# Mutating a minibinder against an abasic site processing protein

The target is the abasic site processing protein of a Marinimicrobia bacterium.

Target sequence: MCFNISIVSSIDAIEQQFNAEFHIDFSFESKKHISAFTNPKIPVITSKDPNMIQPFYWGLIPHWVKDVQKADSIRRMTYNAKSETVHKKPSFRDSIKNKKCLIIADGFYEWQSTSSGKICHYIQSTNDDIFAFAGIWSEWVNQTTGELLHSTSILTQPANTMMAEIHNIKKRQPVILEGNRQYEWLKSSQDYGYLLDVAQNISLTAKIIESPLKNKN

Starting binder sequence: QDYADIQLVFFEFEDAVEEAEENGAGAEEMREIGEAALVSAARKRGMSDDDAFRVVDSAFLNYFEDDDDDDDDDDFEEKEEIAREYLEAYRQ

Here is the predicted structure of the unmutated complex.
Amino acid sequence: MCFNISIVSSIDAIEQQFNAEFHIDFSFESKKHISAFTNPKIPVITSKDPNMIQPFYWGLIPHWVKDVQKADSIRRMTYNAKSETVHKKPSFRDSIKNKKCLIIADGFYEWQSTSSGKICHYIQSTNDDIFAFAGIWSEWVNQTTGELLHSTSILTQPANTMMAEIHNIKKRQPVILEGNRQYEWLKSSQDYGYLLDVAQNISLTAKIIESPLKNKN
Amino acid sequence: QDYADIQLVFFEFEDAVEEAEENGAGAEEMREIGEAALVSAARKRGMSDDDAFRVVDSAFLNYFEDDDDDDDDDDFEEKEEIAREYLEAYRQ
């Protein structure tokens, strides 16, 4: 569903928006287009450290995974977590209990299917230049190397009317949180359902753009 | 560059599966049509094995395995075997 995001805002703007500081070891670079398929590190704020912006791998590796090959396979299936089933899926059910996070972005991309091809839309919040996806995270130990990895997944939900017309194949949207809803997500336990309802009704704008996926022209 | 090809192959898979569903195909026929479209699109682009494997995993999670009540590793191993079969077909 959501595999393509943008973070073009400056470090200072992000830090001011979230009242948080980038971790000193985070080599953050603004990018117009970040693809999940590159398994990138993206900026995350956890409930454990709400004033620190940390680099987590996109593609969640569950804590119970024992070998590297299985970890590599699962992370390619966990870029998104459907909010409807997150509480029962083996990859997500432990994380949704107490490992909620915010995934920082300022836009995302979706493609509309038409008889003449795909139309790329760049979607942003009407209200804030910088927002956060509701996310979950995991801590995983590579048992071969001893390395500790942190990874994350973006929650998705059924699309509102606007997003259902754009993402018309599967009619999904990421769970986007603004303002105090971000804090409420980080602090929530099992009672986060109202945040999904608020997020579905978020005001978004969409612009038709030239697809960032052009390889050669 | 490589990520652009991955996304484009995924789109060709999606379009093929959605067309089959609209034409009344059942789940197994949709799977077969999606498999053929994915392999064909990947071969046309000369994708690496690793990149093709990424498309297979993402494609099947979205269309064929998200309805299952996935409570253990056995379901995951089944998904891995399906993905390996496509990678082997892609290499031919």

All structures and outcomes here are model predictions, untested by experiment.

## Variant 1: Q1→K and E14→G

The binder's Q1, which has no stable target contact, becomes lysine. Its E14, in helix 1, forms a salt bridge with target K118, rests against I169, and becomes glycine.

Predicted binding is reduced, so the starting design remains the parent sequence. K1 only grazes target K216 and N217, while G14 loses both partners. Glycine also tends to destabilize helices, making it the likelier cause, though the mutations are not tested separately.

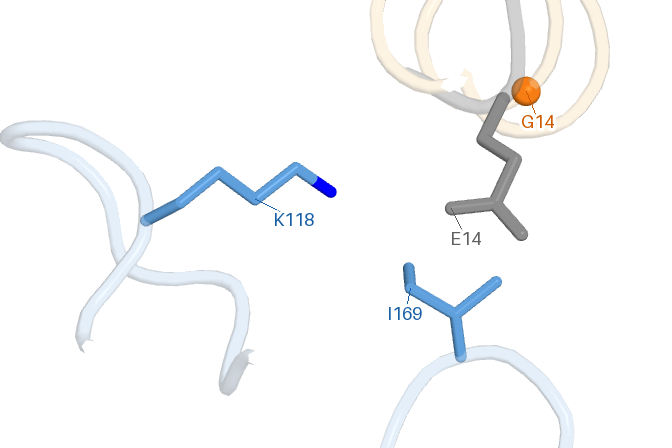
E14→G beside target K118 and I169, with the old side chain gray, the new residue orange and target residues blue. In every panel, a dashed line is a polar contact in that particular model; a bond that most other predictions lack is treated as absent in the text.

## Variant 2: D57→L

In binder helix 3, D57 lies against target R76 and M77, forming a salt bridge with the arginine. Leucine replaces it.

This variant comes out ahead in the prediction and becomes the parent sequence. L57 touches both residues and adds target S73, although the salt bridge disappears, as does a backbone hydrogen bond from binder D66 to target K89. Methionine and the stem of arginine offer nonpolar surface, and covering it is probably worth more than pairing charges here.

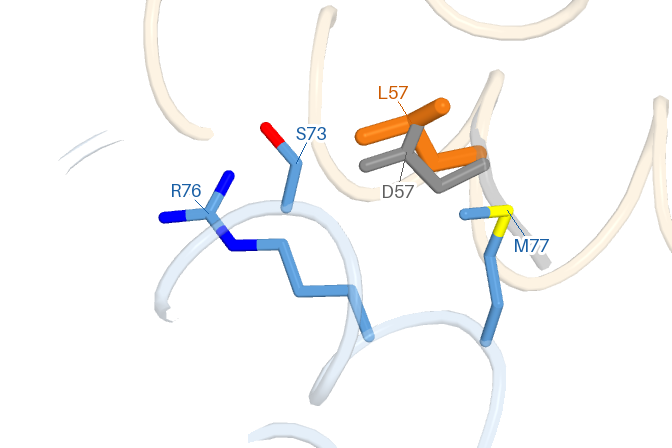
D57→L with target S73, R76 and M77.

## Variant 3: I6→K and R54→N

Lysine replaces I6, which contacts target F37 from helix 1. Asparagine replaces R54 in helix 3, whose positive side chain sits against target R76, also positive.

The calculation favors the pair, and both mutations are carried forward. K6 still contacts F37, and N54 still contacts R76. Relief of repulsion between the arginines is a plausible explanation, but neither mutation can be credited alone.

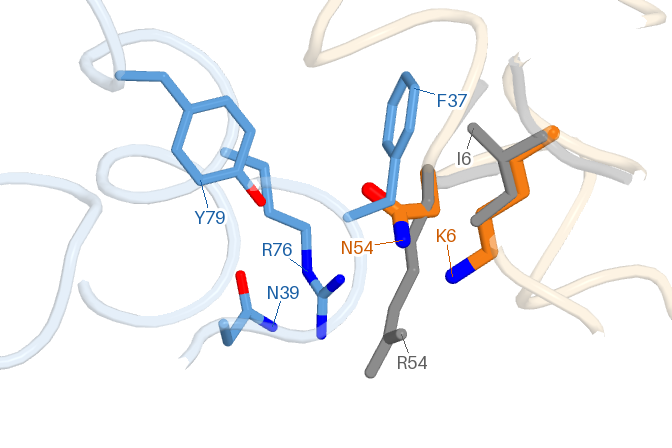
R54→N and I6→K with target F37, N39, R76 and Y79.

## Variant 4: Y63→L and D72→W

Y63 in helix 3 rests on target I169 and K170, with a backbone hydrogen bond to the latter. The binder's loop residue D72 skims target K88, P90 and R93. They become leucine and tryptophan, respectively.

By the model, this variant is less likely to bind, and it is dropped. L63 holds no stable contact, W72 only brushes the target, and binder E14 loses its salt bridge to K118. The tryptophan apparently offers little to replace the tyrosine's packing.

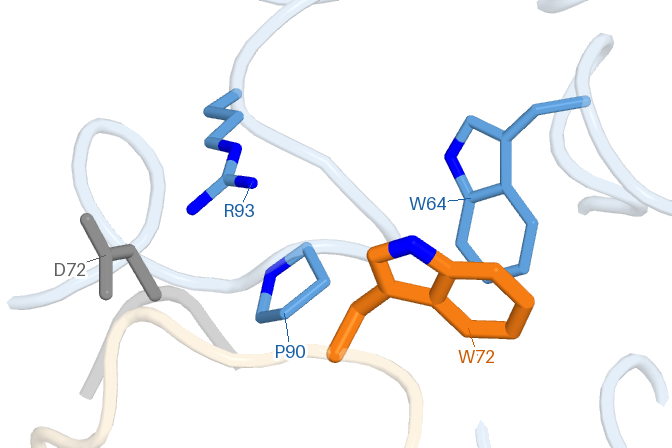
D72→W near target W64, P90 and R93, with the old binder overlaid on the new pose.

## Variant 5: E14→D and F76→P

Aspartate shortens binder E14, the partner of target K118 and I169. Proline replaces F76 in helix 4, which nestles against target I74, M77 and S91.

The variant falls far behind in the prediction and is discarded. The model cannot place the binder reliably, so there are no new contacts to interpret. In general terms, aspartate has less reach, and proline both removes the aromatic ring and disrupts helical hydrogen bonding; either could contribute.

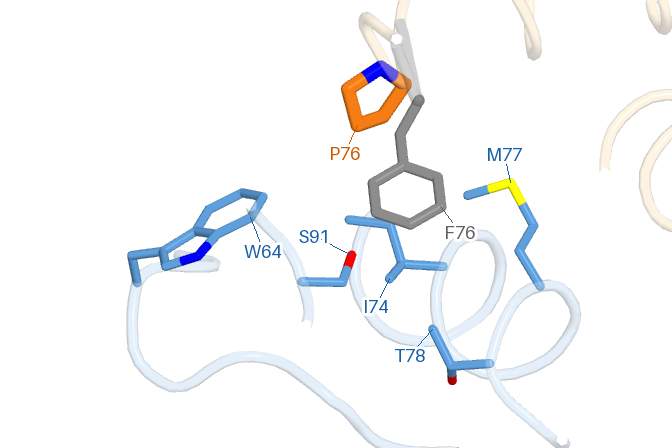
F76→P with target W64, I74, M77, T78 and S91.

## Variant 6: F11→W and S58→Q

Two binder side chains grow. F11 in helix 1, which sits among target W111, K118 and L213, becomes tryptophan. S58 in helix 3, touching target F37 and Y79, becomes glutamine.

Predicted binding is greatly reduced, and neither mutation is kept. Yet W11 retains the same neighbors, and Q58 adds contact with target F3 and a hydrogen bond to the R76 backbone. Binder D74 loses target P90, but the contacts do not explain so large a decline.

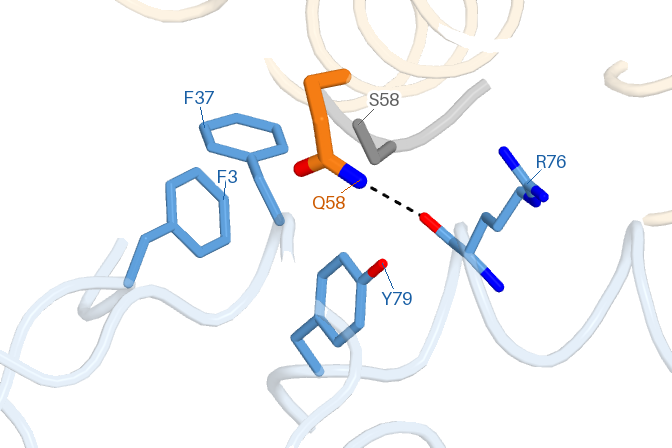
S58→Q with target F3, F37, R76 and Y79.

## Variant 7: D69→E

D69, a binder loop residue with no lasting target contact, is lengthened to glutamate.

Predicted binding is essentially unchanged, and the parent sequence stays. E69 just reaches target K88, and binder S58 gains contact with target F3. Keeping the same charge at a peripheral position probably alters little.

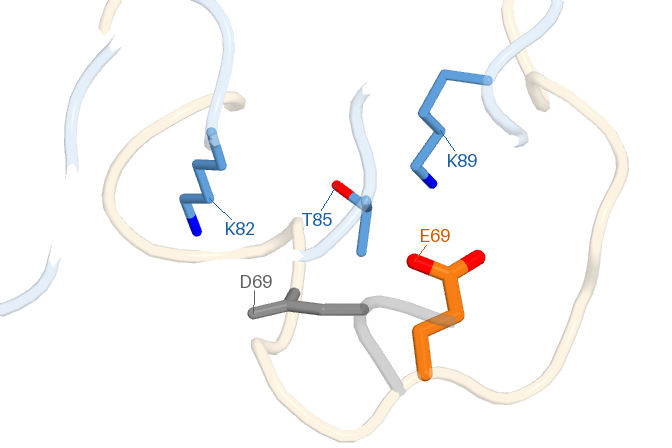
D69→E with target K82, T85 and K89.

## Variant 8: F11→W

Tryptophan now replaces binder F11 alone, at its site against target W111, K118 and L213.

The calculation strongly disfavors it, so F11 stays. W11 touches the same residues and binder Y3 gains target L213, but binder E14 and D74 lose their links to target K118 and P90. The larger ring may shift how the binder sits. This mutation suffices for a large predicted loss, so variant 6 says little about S58→Q.

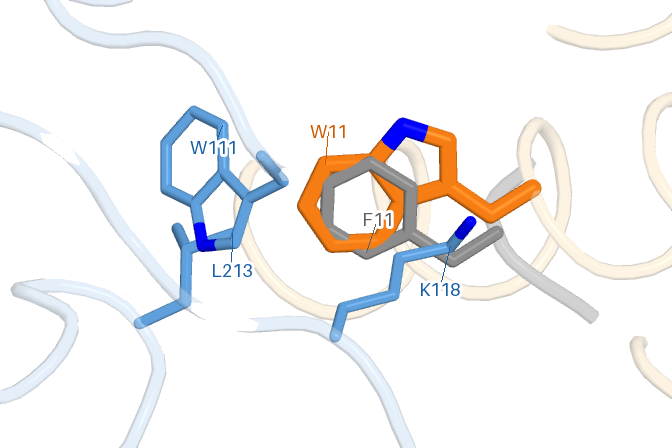
F11→W with target W111, K118 and L213.

## Variant 9: Q1→N and N62→D

Binder Q1, in faint contact with target N217, becomes asparagine. N62 in helix 3, which touches target M1 and hydrogen bonds to the M77 backbone, becomes aspartate.

The pair is predicted to weaken binding and is set aside. N1 has no stable partner. D62 keeps M1 and makes a backbone hydrogen bond to target K170, but loses the bond to M77. That may matter because aspartate's side chain cannot donate a hydrogen bond as asparagine's can.

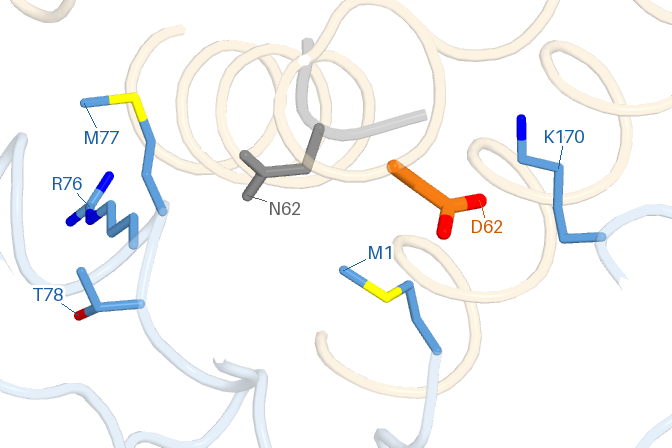
N62→D with target M1, R76, M77, T78 and K170.

## Variant 10: E77→D and E80→L

In binder helix 4, E77 and E80 both form salt bridges with target K70, and E80 also hydrogen bonds to S73. They become aspartate and leucine.

Predicted binding is improved, making this the new parent sequence. D77 preserves its salt bridge, while L80 gives up the polar bonds and lies against K70. The pair may suit both parts of a lysine, with an acid for its charged tip and leucine for its hydrocarbon stem.

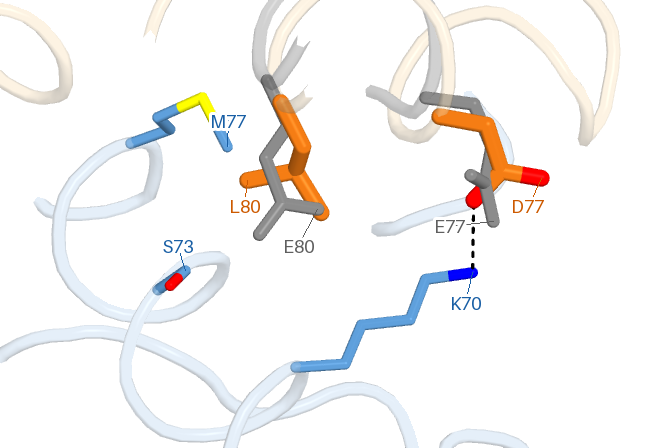
E80→L and E77→D with target K70, S73 and M77.

## Variant 11: Y3→E

Glutamate replaces Y3 in helix 1, which spreads across target H33, S35, F37 and T38.

The variant comes out about level in the prediction and is not adopted. E3 retains only S35 and T38, suggesting that the tyrosine's broader contact contributes less than it appears to.

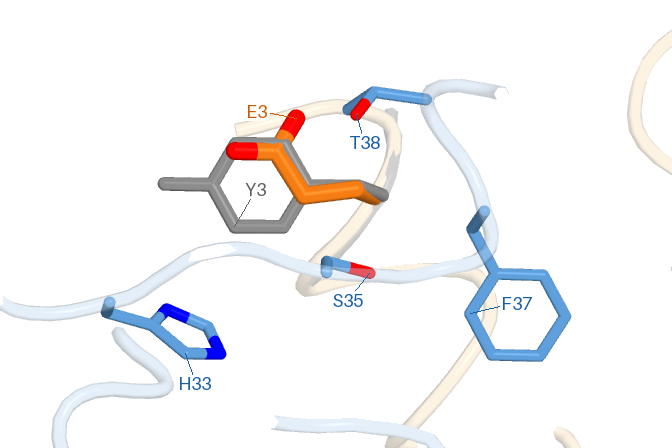
Y3→E with target H33, S35, F37 and T38.

## Variant 12: F10→Y and N62→D

In the current parent sequence, F10 in helix 1 has no stable target contact, and N62 only brushes target M1 and M77. They become tyrosine and aspartate.

The calculation disfavors this variant, and it is dropped. Y10 reaches target F3, and D62 again touches M1 and makes a backbone bond to K170. Binder S58 trades its packing against target R76 and Y79 for a hydrogen bond to the R76 backbone. N62→D is common to two setbacks, which casts suspicion on it without isolating it.

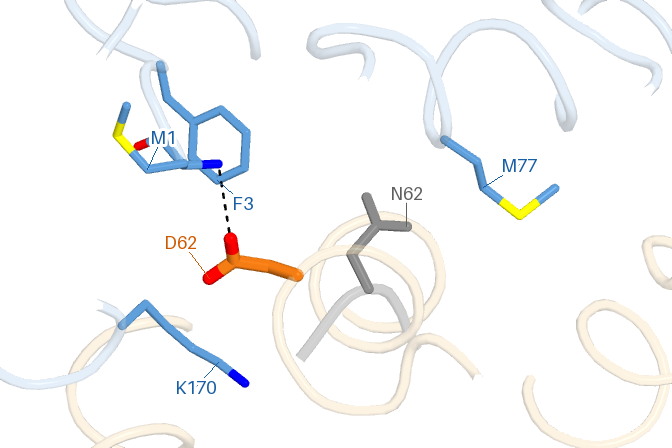
N62→D with target M1, F3, M77 and K170.

## Variant 13: F11→W and F76→P

Tryptophan replaces binder F11 beside target W111, K118 and L213. Proline replaces binder F76, now against target W64, I74, M77 and S91.

The variant comes out behind in the prediction, and both phenylalanines stay. W11 keeps its neighbors, but binder E14 again loses its salt bridge, and P76 retains only W64 and I74. Poorer fit at both sites is plausible. The contacts do not explain why the decline is milder than for F11→W alone in the earlier parent sequence.

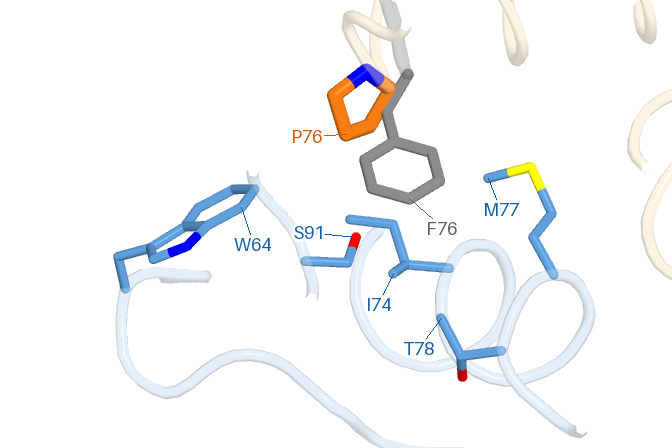
F76→P beside target W64, I74, M77, T78 and S91.

## Variant 14: F11→K and L61→F

This time lysine takes F11's place by target W111, K118 and L213. L61 in helix 3, which hardly reaches target M77, becomes phenylalanine.

The model makes this variant less likely to bind, so the parent sequence stands. F61 settles against M77, but K11 loses K118, and binder Y3 and A4 also lose contacts. A positive side chain may be unwelcome beside the target's lysine, although L61→F could share the blame.

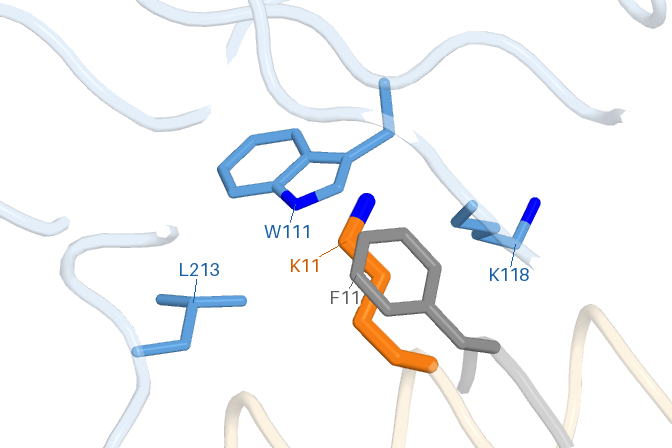
F11→K with target W111, K118 and L213.

## Variant 15: N54→L

Binder N54 now both touches and hydrogen bonds to target R76. It becomes leucine, similar in size but nonpolar.

Predicted binding is reduced, and N54 is retained. L54 contacts target F37 and R76 but cannot make the hydrogen bond. Together with variant 3, this suggests that the position suits a neutral, polar partner for the arginine.

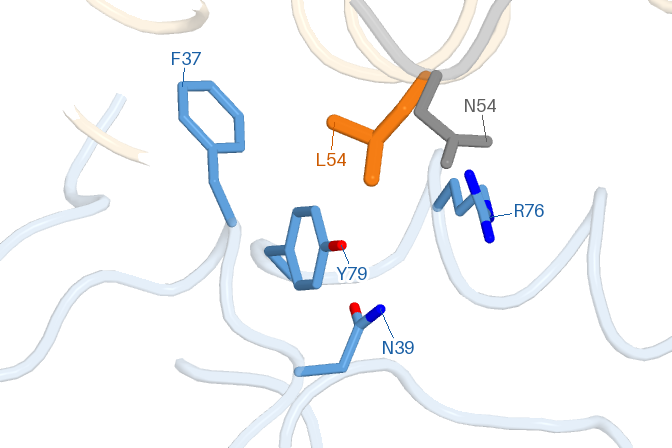
N54→L with target F37, N39, R76 and Y79.

## Variant 16: L80→F

Phenylalanine replaces binder L80, which leans on target K70.

The mutation is predicted to weaken binding and is not kept. F80 contacts target S73 instead of K70, perhaps because the bulkier, rigid ring cannot fit along the lysine.

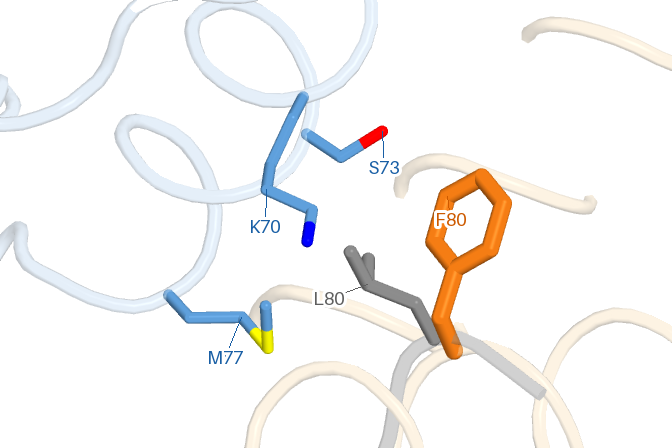
L80→F with target K70, S73 and M77.

## What the target wants from a binder

The best design is variant 10, carrying I6→K, R54→N, D57→L, E77→D and E80→L. It comes out far ahead of the start in the prediction, with a confidently modelled interface.

Final binder sequence: QDYADKQLVFFEFEDAVEEAEENGAGAEEMREIGEAALVSAARKRGMSDDDAFNVVLSAFLNYFEDDDDDDDDDDFDEKLEIAREYLEAYRQ

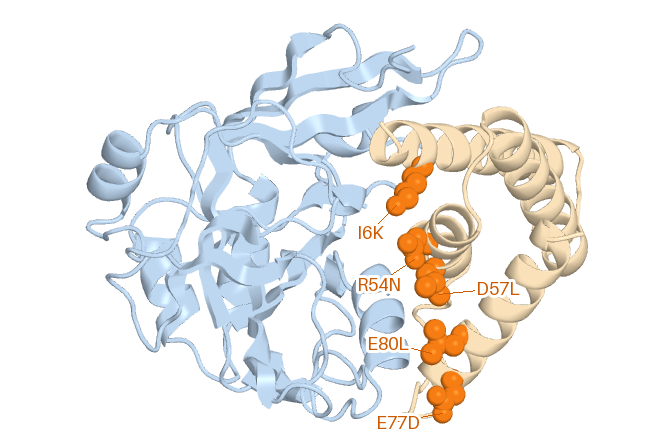
The final complex, with the target pale blue, the binder pale orange and side chains that differ from the start as orange spheres.

On binder helix 1, the predictions favor phenylalanine at position 11 against target W111, K118 and L213, with the acids E14 and D15 paired to K118. Q7 hydrogen bonds to target N4 but is never varied. Position 3 tolerates glutamate, as does loop position 69.

On helix 3, they favor leucine at 57 against target S73, R76 and M77, and a neutral hydrogen bonding residue at 54. Paired mutations give weaker support for keeping N62, and Y63 against target I169 and K170. On helix 4, the favored arrangement puts F76 against target W64, I74 and M77, with an acid at binder position 77 and leucine at 80 sharing target K70.

The predictions argue most directly against tryptophan at 11, leucine at 54 and phenylalanine at 80. With less certainty, because each comes paired, they also favor avoiding lysine at 11, glycine or aspartate at 14, aspartate at 62 and proline at 76.